Researcher: How does a nanobody grip a patch of exposed strands where hydrophobic side chains lie among both acidic and basic ones? That is the problem posed by this site on an acyl dehydratase from Paracoccus.

The target sequence is: MSVNYTELATGKYYEELEVGNIYRHAITRTVCEADNLLFSALTYNSAWLHMDEVYSKEQGHPGRLVNSLFTLSLACGVTVADTTLGTTQGNLGFYDVKFTNPVYIGDTLRSETEIVSKRESKSRPHAGIVEFETRSFNQDDKMVLTFRRTGMMLKKNPG

The starting nanobody is: QVQLVESGGGLVQAGGSLRLSCAASGFTDRVWRMEWYRQAPGKEREGLAAIDIKGHGTRYADSVKGRFTISRDNAKNTVYLQMNSLKPEDTAVYYCNVLVSVEGNVYRRYWGQGTQVTVSA

In silico complex, binder last:
């Protein structure tokens, strides 16, 4: 039995990504100890702020500071199912990344993505370039992350 | 199409109060959230306060917490920003916006034209 990836795709095509629309992503996450520990270990980030509770408290934090790149990776990941799954040719870059408030173990994060701009690609007529802005918030509705990224998005009706 | 009209701006002395209003007209019952922002000359636009239509939460920027209060008249789709203990640094154009449900988990933001608030020393 073969997989029909086009039938299963849940992302949006270029034409469907209307500038000004905001996707409130359904996937939310309570950050657990393992998230921070495993991500930091996997990526060789040995910083005491992420790995050592004693050190982190001595520095004035309530506990280990969650690795900000985990937060970025999670935010990008939760956008996939309703924006890019099966409909992207790839990410072209991240920019304007700001970690606006700290994240700690036990925080629950939600994310939203705004379609900022879009343009045709002359070099890839079957796709267009879409600029996204993703914003993540904790359980107190404080923003913990904002970033932009540009994706090459497939057209539904390539001309 | 949702249209927004801000009112209540003006000139006030430091320590004074103003109440801004933002009325949504041409409206739909799909308004989900209303927000206030401001922008001073040469500065980035700053979010100040938000209120959800489901009525459960208000949020404030640290810069205005304790001085500004957002409230809503659900019957009129109108949001208010009560601004107390105003300071010269509060001088800015104040904008409201609304988030309107489009479909499923997709929303659209509409902005008002803005109203000037000037706080004299």
């Amino acid at each position: 039995m073969s997989v029909n990836y086009t039938e299963l795709a849940t992302g949006k095509y270029y034409e469907e990504l209307e500038v000004g629309n905001i996707y409130r992503h359904a996937i939310t996450r309570t950050v657990c100890e393992a998230d921070n520990l495993l991500f930091s270990a996997l990526t060789y980030n040995s910083a005491w702020l992420h790995m050592d509770e004693v050190y982190s408290k001595e520095q004035g934090h309530p506990g280990r500071l969650v690795n900000s790149l985990f937060t970025l990776s999670l935010a990008c990941g939760v956008t996939v199912a309703d924006t890019t799954l099966g409909t992207t040719q790839g990410n072209l870059g991240f920019y304007d990344v700001k970690f606006t408030n700290p994240v700690y173990i036990g925080d629950t994060l939600r994310s939203e993505t705004e379609i900022v701009s879009k343009r045709e690609s002359k070099s890839r007529p079957h796709a267009g370039i879409v600029e996204f802005e993703t914003r993540s918030f904790n359980q107190d509705d404080k923003m913990v992350l904002t970033f932009r990224r540009t994706g090459m998005m497939l057209k539904k009706n390539p001309g | 199409q949702v249209q927004l009209v801000e009112s209540g701006g003006g000139l006030v002395q430091a320590g004074g109060s103003l109440r801004l209003s933002c009325a949504a007209s041409g409206f739909t019952d799909r308004v989900w959230r209303m927000e206030w922002y401001r922008q001073a000359p040469g500065k980035e636009r700053e979010g100040l306060a938000a209120i959800d239509i489901k009525g459960h939460g208000t949020r404030y920027a640290d810069s205005v917490k304790g001085r500004f209060t957002i409230s809503r008249d659900n019957a009129k789709n109108t949001v208010y920003l009560q601004m107390n203990s105003l300071k010269p640094e509060d001088t800015a154009v104040y904008y409201c916006n609304v988030l309107v449900s489009v479909e499923g988990n997709v929303y659209r933001r509409y902005w008002g034209q803005g109203t000037q608030v000037t706080v004299s020393a």

Modeller: It has to cover the hydrophobic surface while giving polar groups suitable partners. Its CDR3 loop starts out paired, backbone to backbone, with target Ile22 and Arg24. All structures and binding changes here are computational predictions rather than observations. Numbering runs sequentially along each chain, not by an antibody scheme, and each step is compared with the parent sequence, the best design so far.

Researcher: Binder Asn105, in CDR3, hydrogen-bonds to target Asp82 and the Arg24 backbone. What does Asn105Tyr do?

Modeller: Computed binding goes down. Tyrosine keeps the backbone pairing and rests against Arg24, but that apparently fails to repay the loss of asparagine's side-chain hydrogen bonds.

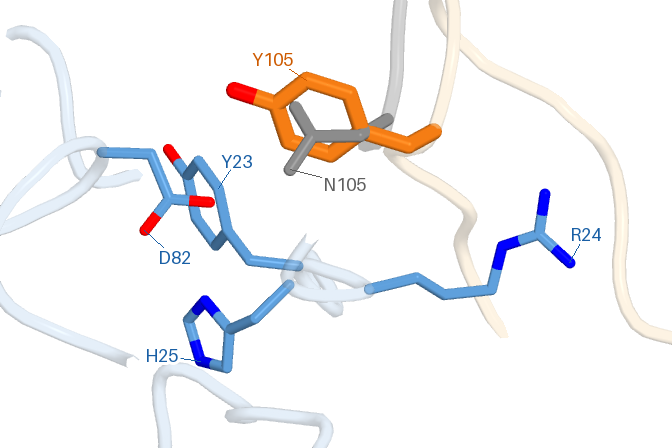
Asn105Tyr, with the old side chain gray, the new one orange, and target Tyr23, Arg24, His25 and Asp82 blue. Here and below, any dashes link polar atoms that lie close in one sampled model; the discussion ignores those that don't recur across predictions.

Researcher: And Asn105Leu, replacing the same hydrogen-bonding side chain?

Modeller: It ranks about level, so asparagine stays. Leucine loses the same bonds but touches target Ala26 as well as Arg24, which may compensate.

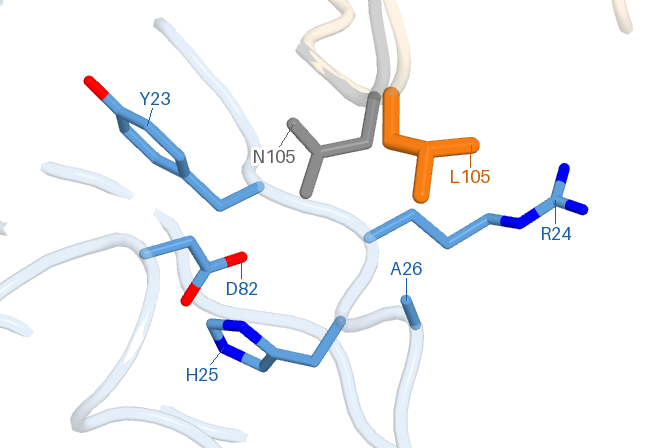
Asn105Leu beside target Arg24, Ala26 and Asp82.

Researcher: Binder Lys54, in CDR2, has no lasting target contact. What about reversing its charge with Lys54Glu?

Modeller: Computed binding is essentially unchanged. Glutamate finds no partner either, probably explaining the indifference, and the mutation is not kept.

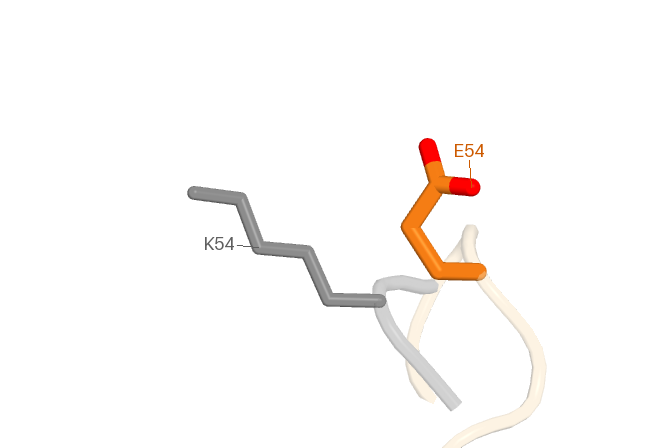
Lys54Glu, with no target residue near enough to draw.

Researcher: In CDR3, Val106 lies against target Asn21 and Tyr23. How does Val106Tyr fare?

Modeller: It ranks far lower, and the nanobody can no longer be placed reliably. The ring may be too bulky for the space beside the target strand.

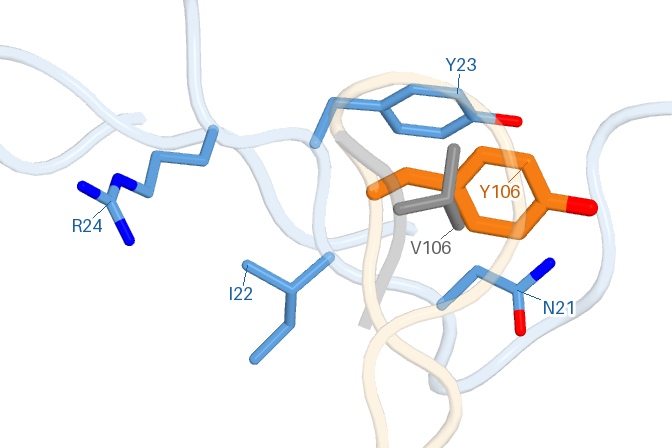
Val106Tyr with target Asn21, Ile22, Tyr23 and Arg24.

Researcher: Arg109, also in CDR3, touches target Ile22 and sits near the like charge of target Arg135. What happens with Arg109Phe?

Modeller: Computed binding goes down. Phenylalanine still touches Ile22 and removes the like-charge pairing, so the contacts do not explain the loss.

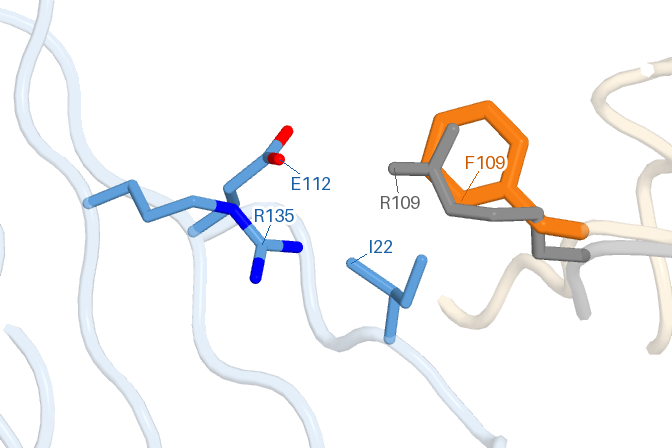
Arg109Phe near target Ile22, Glu112 and Arg135.

Researcher: This step combines Ile53Thr, Val106Leu, Tyr107Phe and Arg108Lys. Ile53, in CDR2, has no steady contact, while Val106 touches target Asn21 and Tyr23. Binder Tyr107 pairs with the Ile22 backbone and leans on Arg24. Binder Arg108 touches target Gly20 and hydrogen-bonds to Asn21 and the Val19 backbone. What is the result?

Modeller: The combination ranks higher and becomes the parent sequence. Thr53 remains unengaged, Leu106 and Phe107 keep their predecessors' contacts, and Lys108 forms a salt bridge with target Glu18 while touching Asn21. Elsewhere, binder Trp32 and Leu99 now meet Ile22, and Arg109 bridges to target Glu114. The added charge pairs and hydrophobic cover plausibly help, but no single mutation can take the credit.

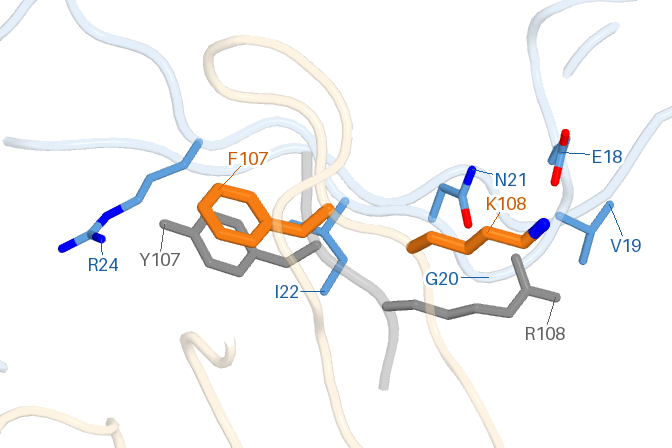
Tyr107Phe and Arg108Lys along target Glu18 to Ile22, with Arg24.

Researcher: Leu99, in CDR3, now rests on target Ile22. What does Leu99Ile change?

Modeller: Computed binding goes up, and the mutation is carried forward. Ile99 still touches Ile22, Phe107 joins it there, and Arg109 gains a backbone pairing with target Gly20. Meanwhile Trp32 leaves Ile22, Lys108 leaves Asn21, and binder Asp52 comes near target Asp141. Branching closer to the backbone may seat the loop better along the strand.

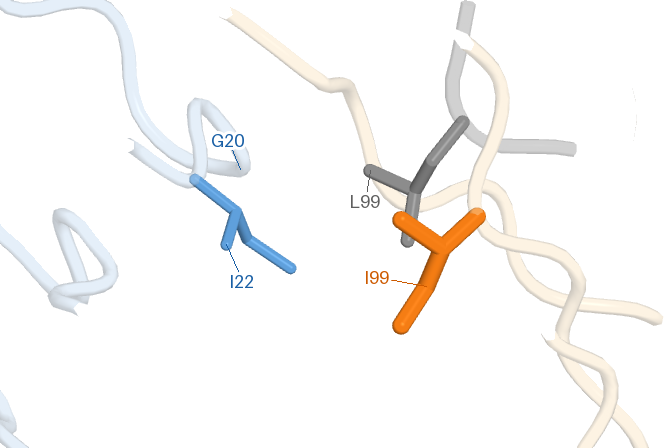
Leu99Ile beside target Gly20 and Ile22.

Researcher: So Asp52, in CDR2, is near another acid, target Asp141. What about Asp52Glu?

Modeller: That ranks higher and joins the parent sequence. Glu52 is still near Asp141, but it makes a salt bridge with target Arg110. The extra methylene probably supplies the reach.

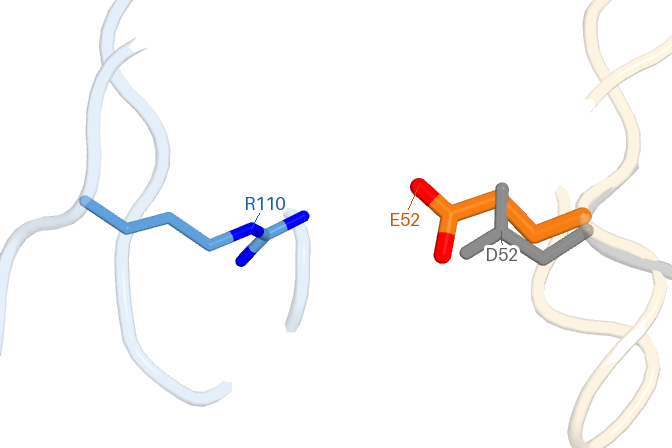
Asp52Glu with target Arg110.

Researcher: Val102, in CDR3, has no persistent target contact. Does Val102Leu matter?

Modeller: The ranking hardly moves, and valine stays. Leucine only grazes target Asn21, and the Lys108 bridge to Glu18 is lost, with no clear net effect.

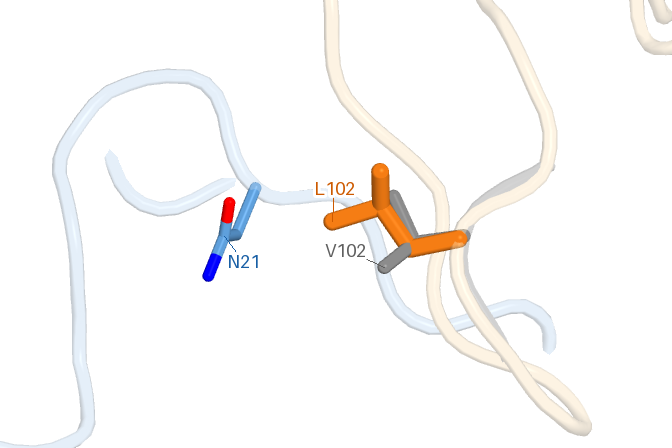
Val102Leu near target Asn21.

Researcher: Take Ile99Phe, Asn105Ser, Leu106Asn and Phe107Ile together. On the target, Ile99 touches Ile22, Asn105 bonds to Arg24 and Asp82, Leu106 covers Asn21 and Tyr23, and Phe107 spans Ile22 and Arg24. How does that compare?

Modeller: Computed binding goes down sharply, leaving no trustworthy pose from which to read contacts. Reshaping so much of the strand-facing surface probably spoils the fit, though the individual effects cannot be separated.

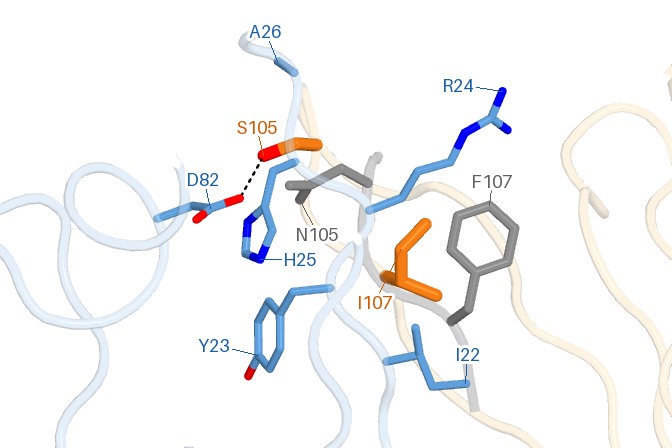
Asn105Ser and Phe107Ile with target Ile22 to Ala26 and Asp82.

Researcher: What of Ile99Pro, Leu106Gly, Phe107Ala and Lys108Tyr? The first three replace side chains covering target Asn21 to Arg24, while Lys108 bonds to Glu18 and the Val19 backbone.

Modeller: This variant ranks far lower, and its placement is uncertain. It gives up hydrophobic bulk and a positive charge, and proline and glycine may also alter the loop's shape. Any of these could contribute.

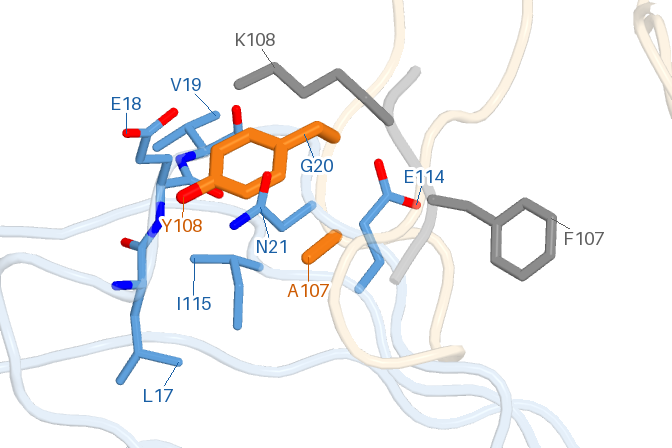
Lys108Tyr and Phe107Ala laid onto the parent's pose, near target Glu18, Val19, Asn21 and Glu114.

Researcher: Phe107 pairs with the target Ile22 backbone and lies against Ile22 and Arg24. What does Phe107Tyr do alone?

Modeller: Computed binding holds about steady, so phenylalanine remains. Tyrosine keeps those contacts and adds a hydrogen bond to Arg24. That bond may merely replace one with water, leaving the shared ring to do the work.

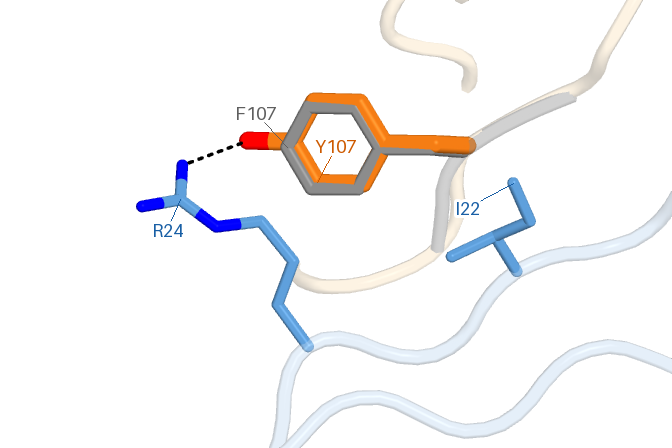
Phe107Tyr against target Ile22 and Arg24.

Researcher: And Ile99Leu, where isoleucine currently touches target Ile22?

Modeller: It ranks lower. Leucine still reaches Ile22, and the Trp32 contact with Ile22 and the Lys108 contact with Asn21 return. However, Lys108 loses its bond to Val19, while Arg109 leaves Ile22 and trades its backbone pairing with Gly20 for a side-chain bond. This supports the idea that isoleucine helps align its neighbours.

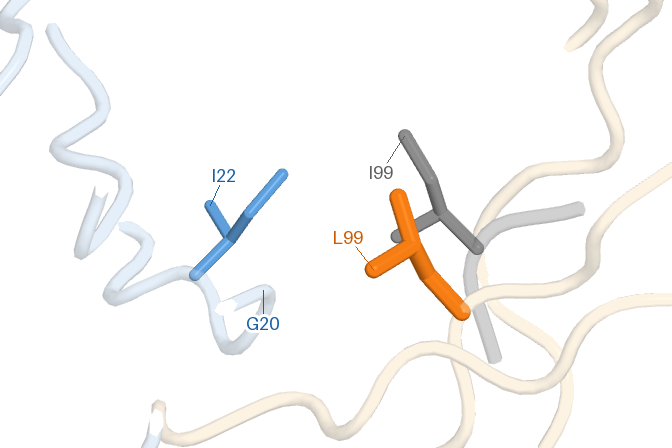
Ile99Leu with target Gly20 and Ile22.

Researcher: Consider Ile99Thr, Leu106Arg, Lys108Arg and Arg109Leu. Ile99 and Leu106 cover target Asn21 to Tyr23, Lys108 holds Glu18 and Val19, and Arg109 engages Gly20, Ile22 and Glu114. Where does this step land?

Modeller: Far lower than the parent sequence, with no dependable bound arrangement. Making two hydrophobic positions polar while removing the partner for Glu114 is a plausible cause, but no one mutation is isolated.

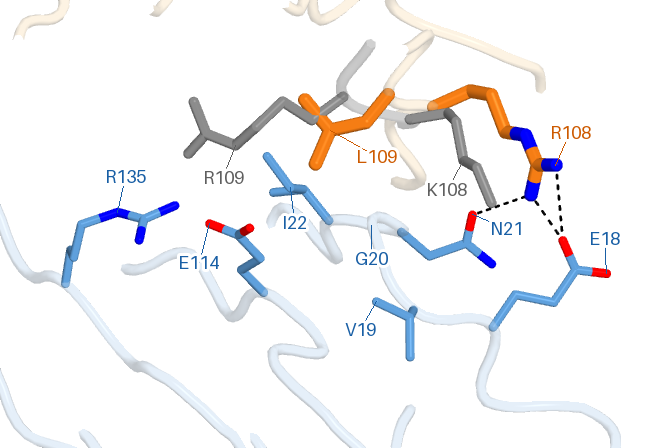
Arg109Leu and Lys108Arg near target Glu18, Gly20, Ile22, Glu114 and Arg135.

Researcher: How about Glu52Tyr, Ile99Asp, Gly104Lys and Phe107Tyr? Glu52 bridges to target Arg110, Ile99 touches Ile22, Phe107 touches Ile22 and Arg24, and Gly104 in CDR3 has no steady partner.

Modeller: Computed binding goes down. Tyr52 only brushes Arg110 and Asp141, Asp99 scarcely meets Ile22, and Lys104 stays unengaged. Tyr107 keeps its backbone pairing and Arg24 contact but no longer covers Ile22. Asn105 loses its side-chain hydrogen bonds and Lys108 its salt bridge. These losses probably outweigh a new bridge between binder Glu44 and target Lys98. Phe107Tyr was neutral alone, so suspicion falls mainly on the other mutations.

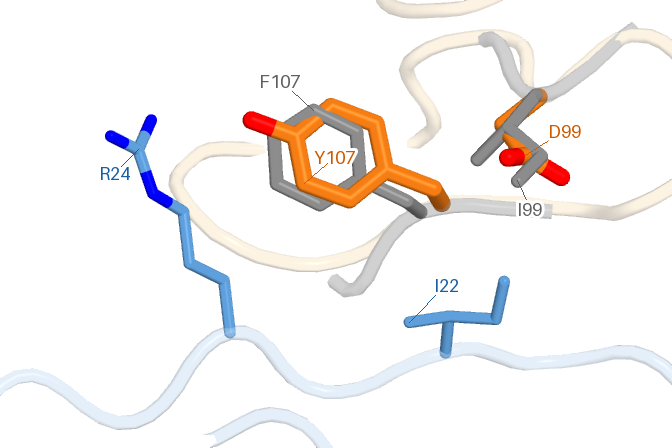
Phe107Tyr and Ile99Asp beside target Ile22 and Arg24.

Researcher: Which design is best overall?

Modeller: The one carrying Asp52Glu, Ile53Thr, Leu99Ile, Val106Leu, Tyr107Phe and Arg108Lys. It ranks far higher than the start, and its interface is predicted with confidence.

Its sequence is: QVQLVESGGGLVQAGGSLRLSCAASGFTDRVWRMEWYRQAPGKEREGLAAIETKGHGTRYADSVKGRFTISRDNAKNTVYLQMNSLKPEDTAVYYCNVIVSVEGNLFKRYWGQGTQVTVSA

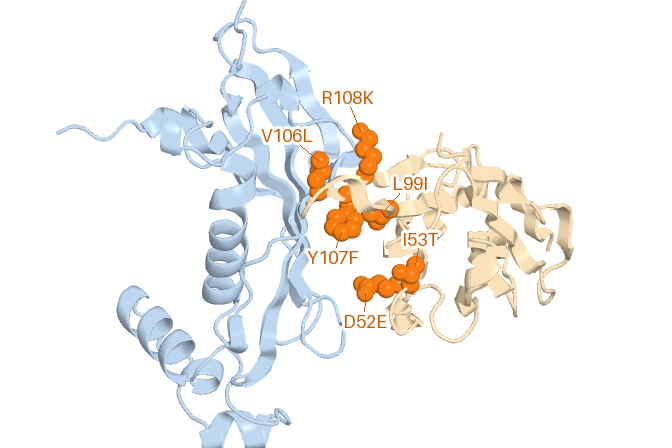
The final complex, with the target pale blue, the binder pale orange, and side chains that differ from the start as orange spheres.

Researcher: What does this target want from a binder?

Modeller: The predictions favor a CDR3 whose residues 105, 107 and 109 pair with the backbone of target Arg24, Ile22 and Gly20. Around that pairing they favor well-fitted hydrophobic side chains: isoleucine over leucine at 99, an aliphatic residue such as leucine at 106, and either phenylalanine or tyrosine at 107. Position 105 accepts asparagine or leucine.

They also favor charges that can reach their partners: binder Glu52 to target Arg110, Lys108 to Glu18, and Arg109 to Glu114. In CDR1, Trp32 touches target Arg24 and Arg33 bridges to Glu112, though neither position is varied here.

The predictions argue against tyrosine at 105 or 106, phenylalanine at 109, and replacing several strand-facing residues at once with side chains of very different size or polarity.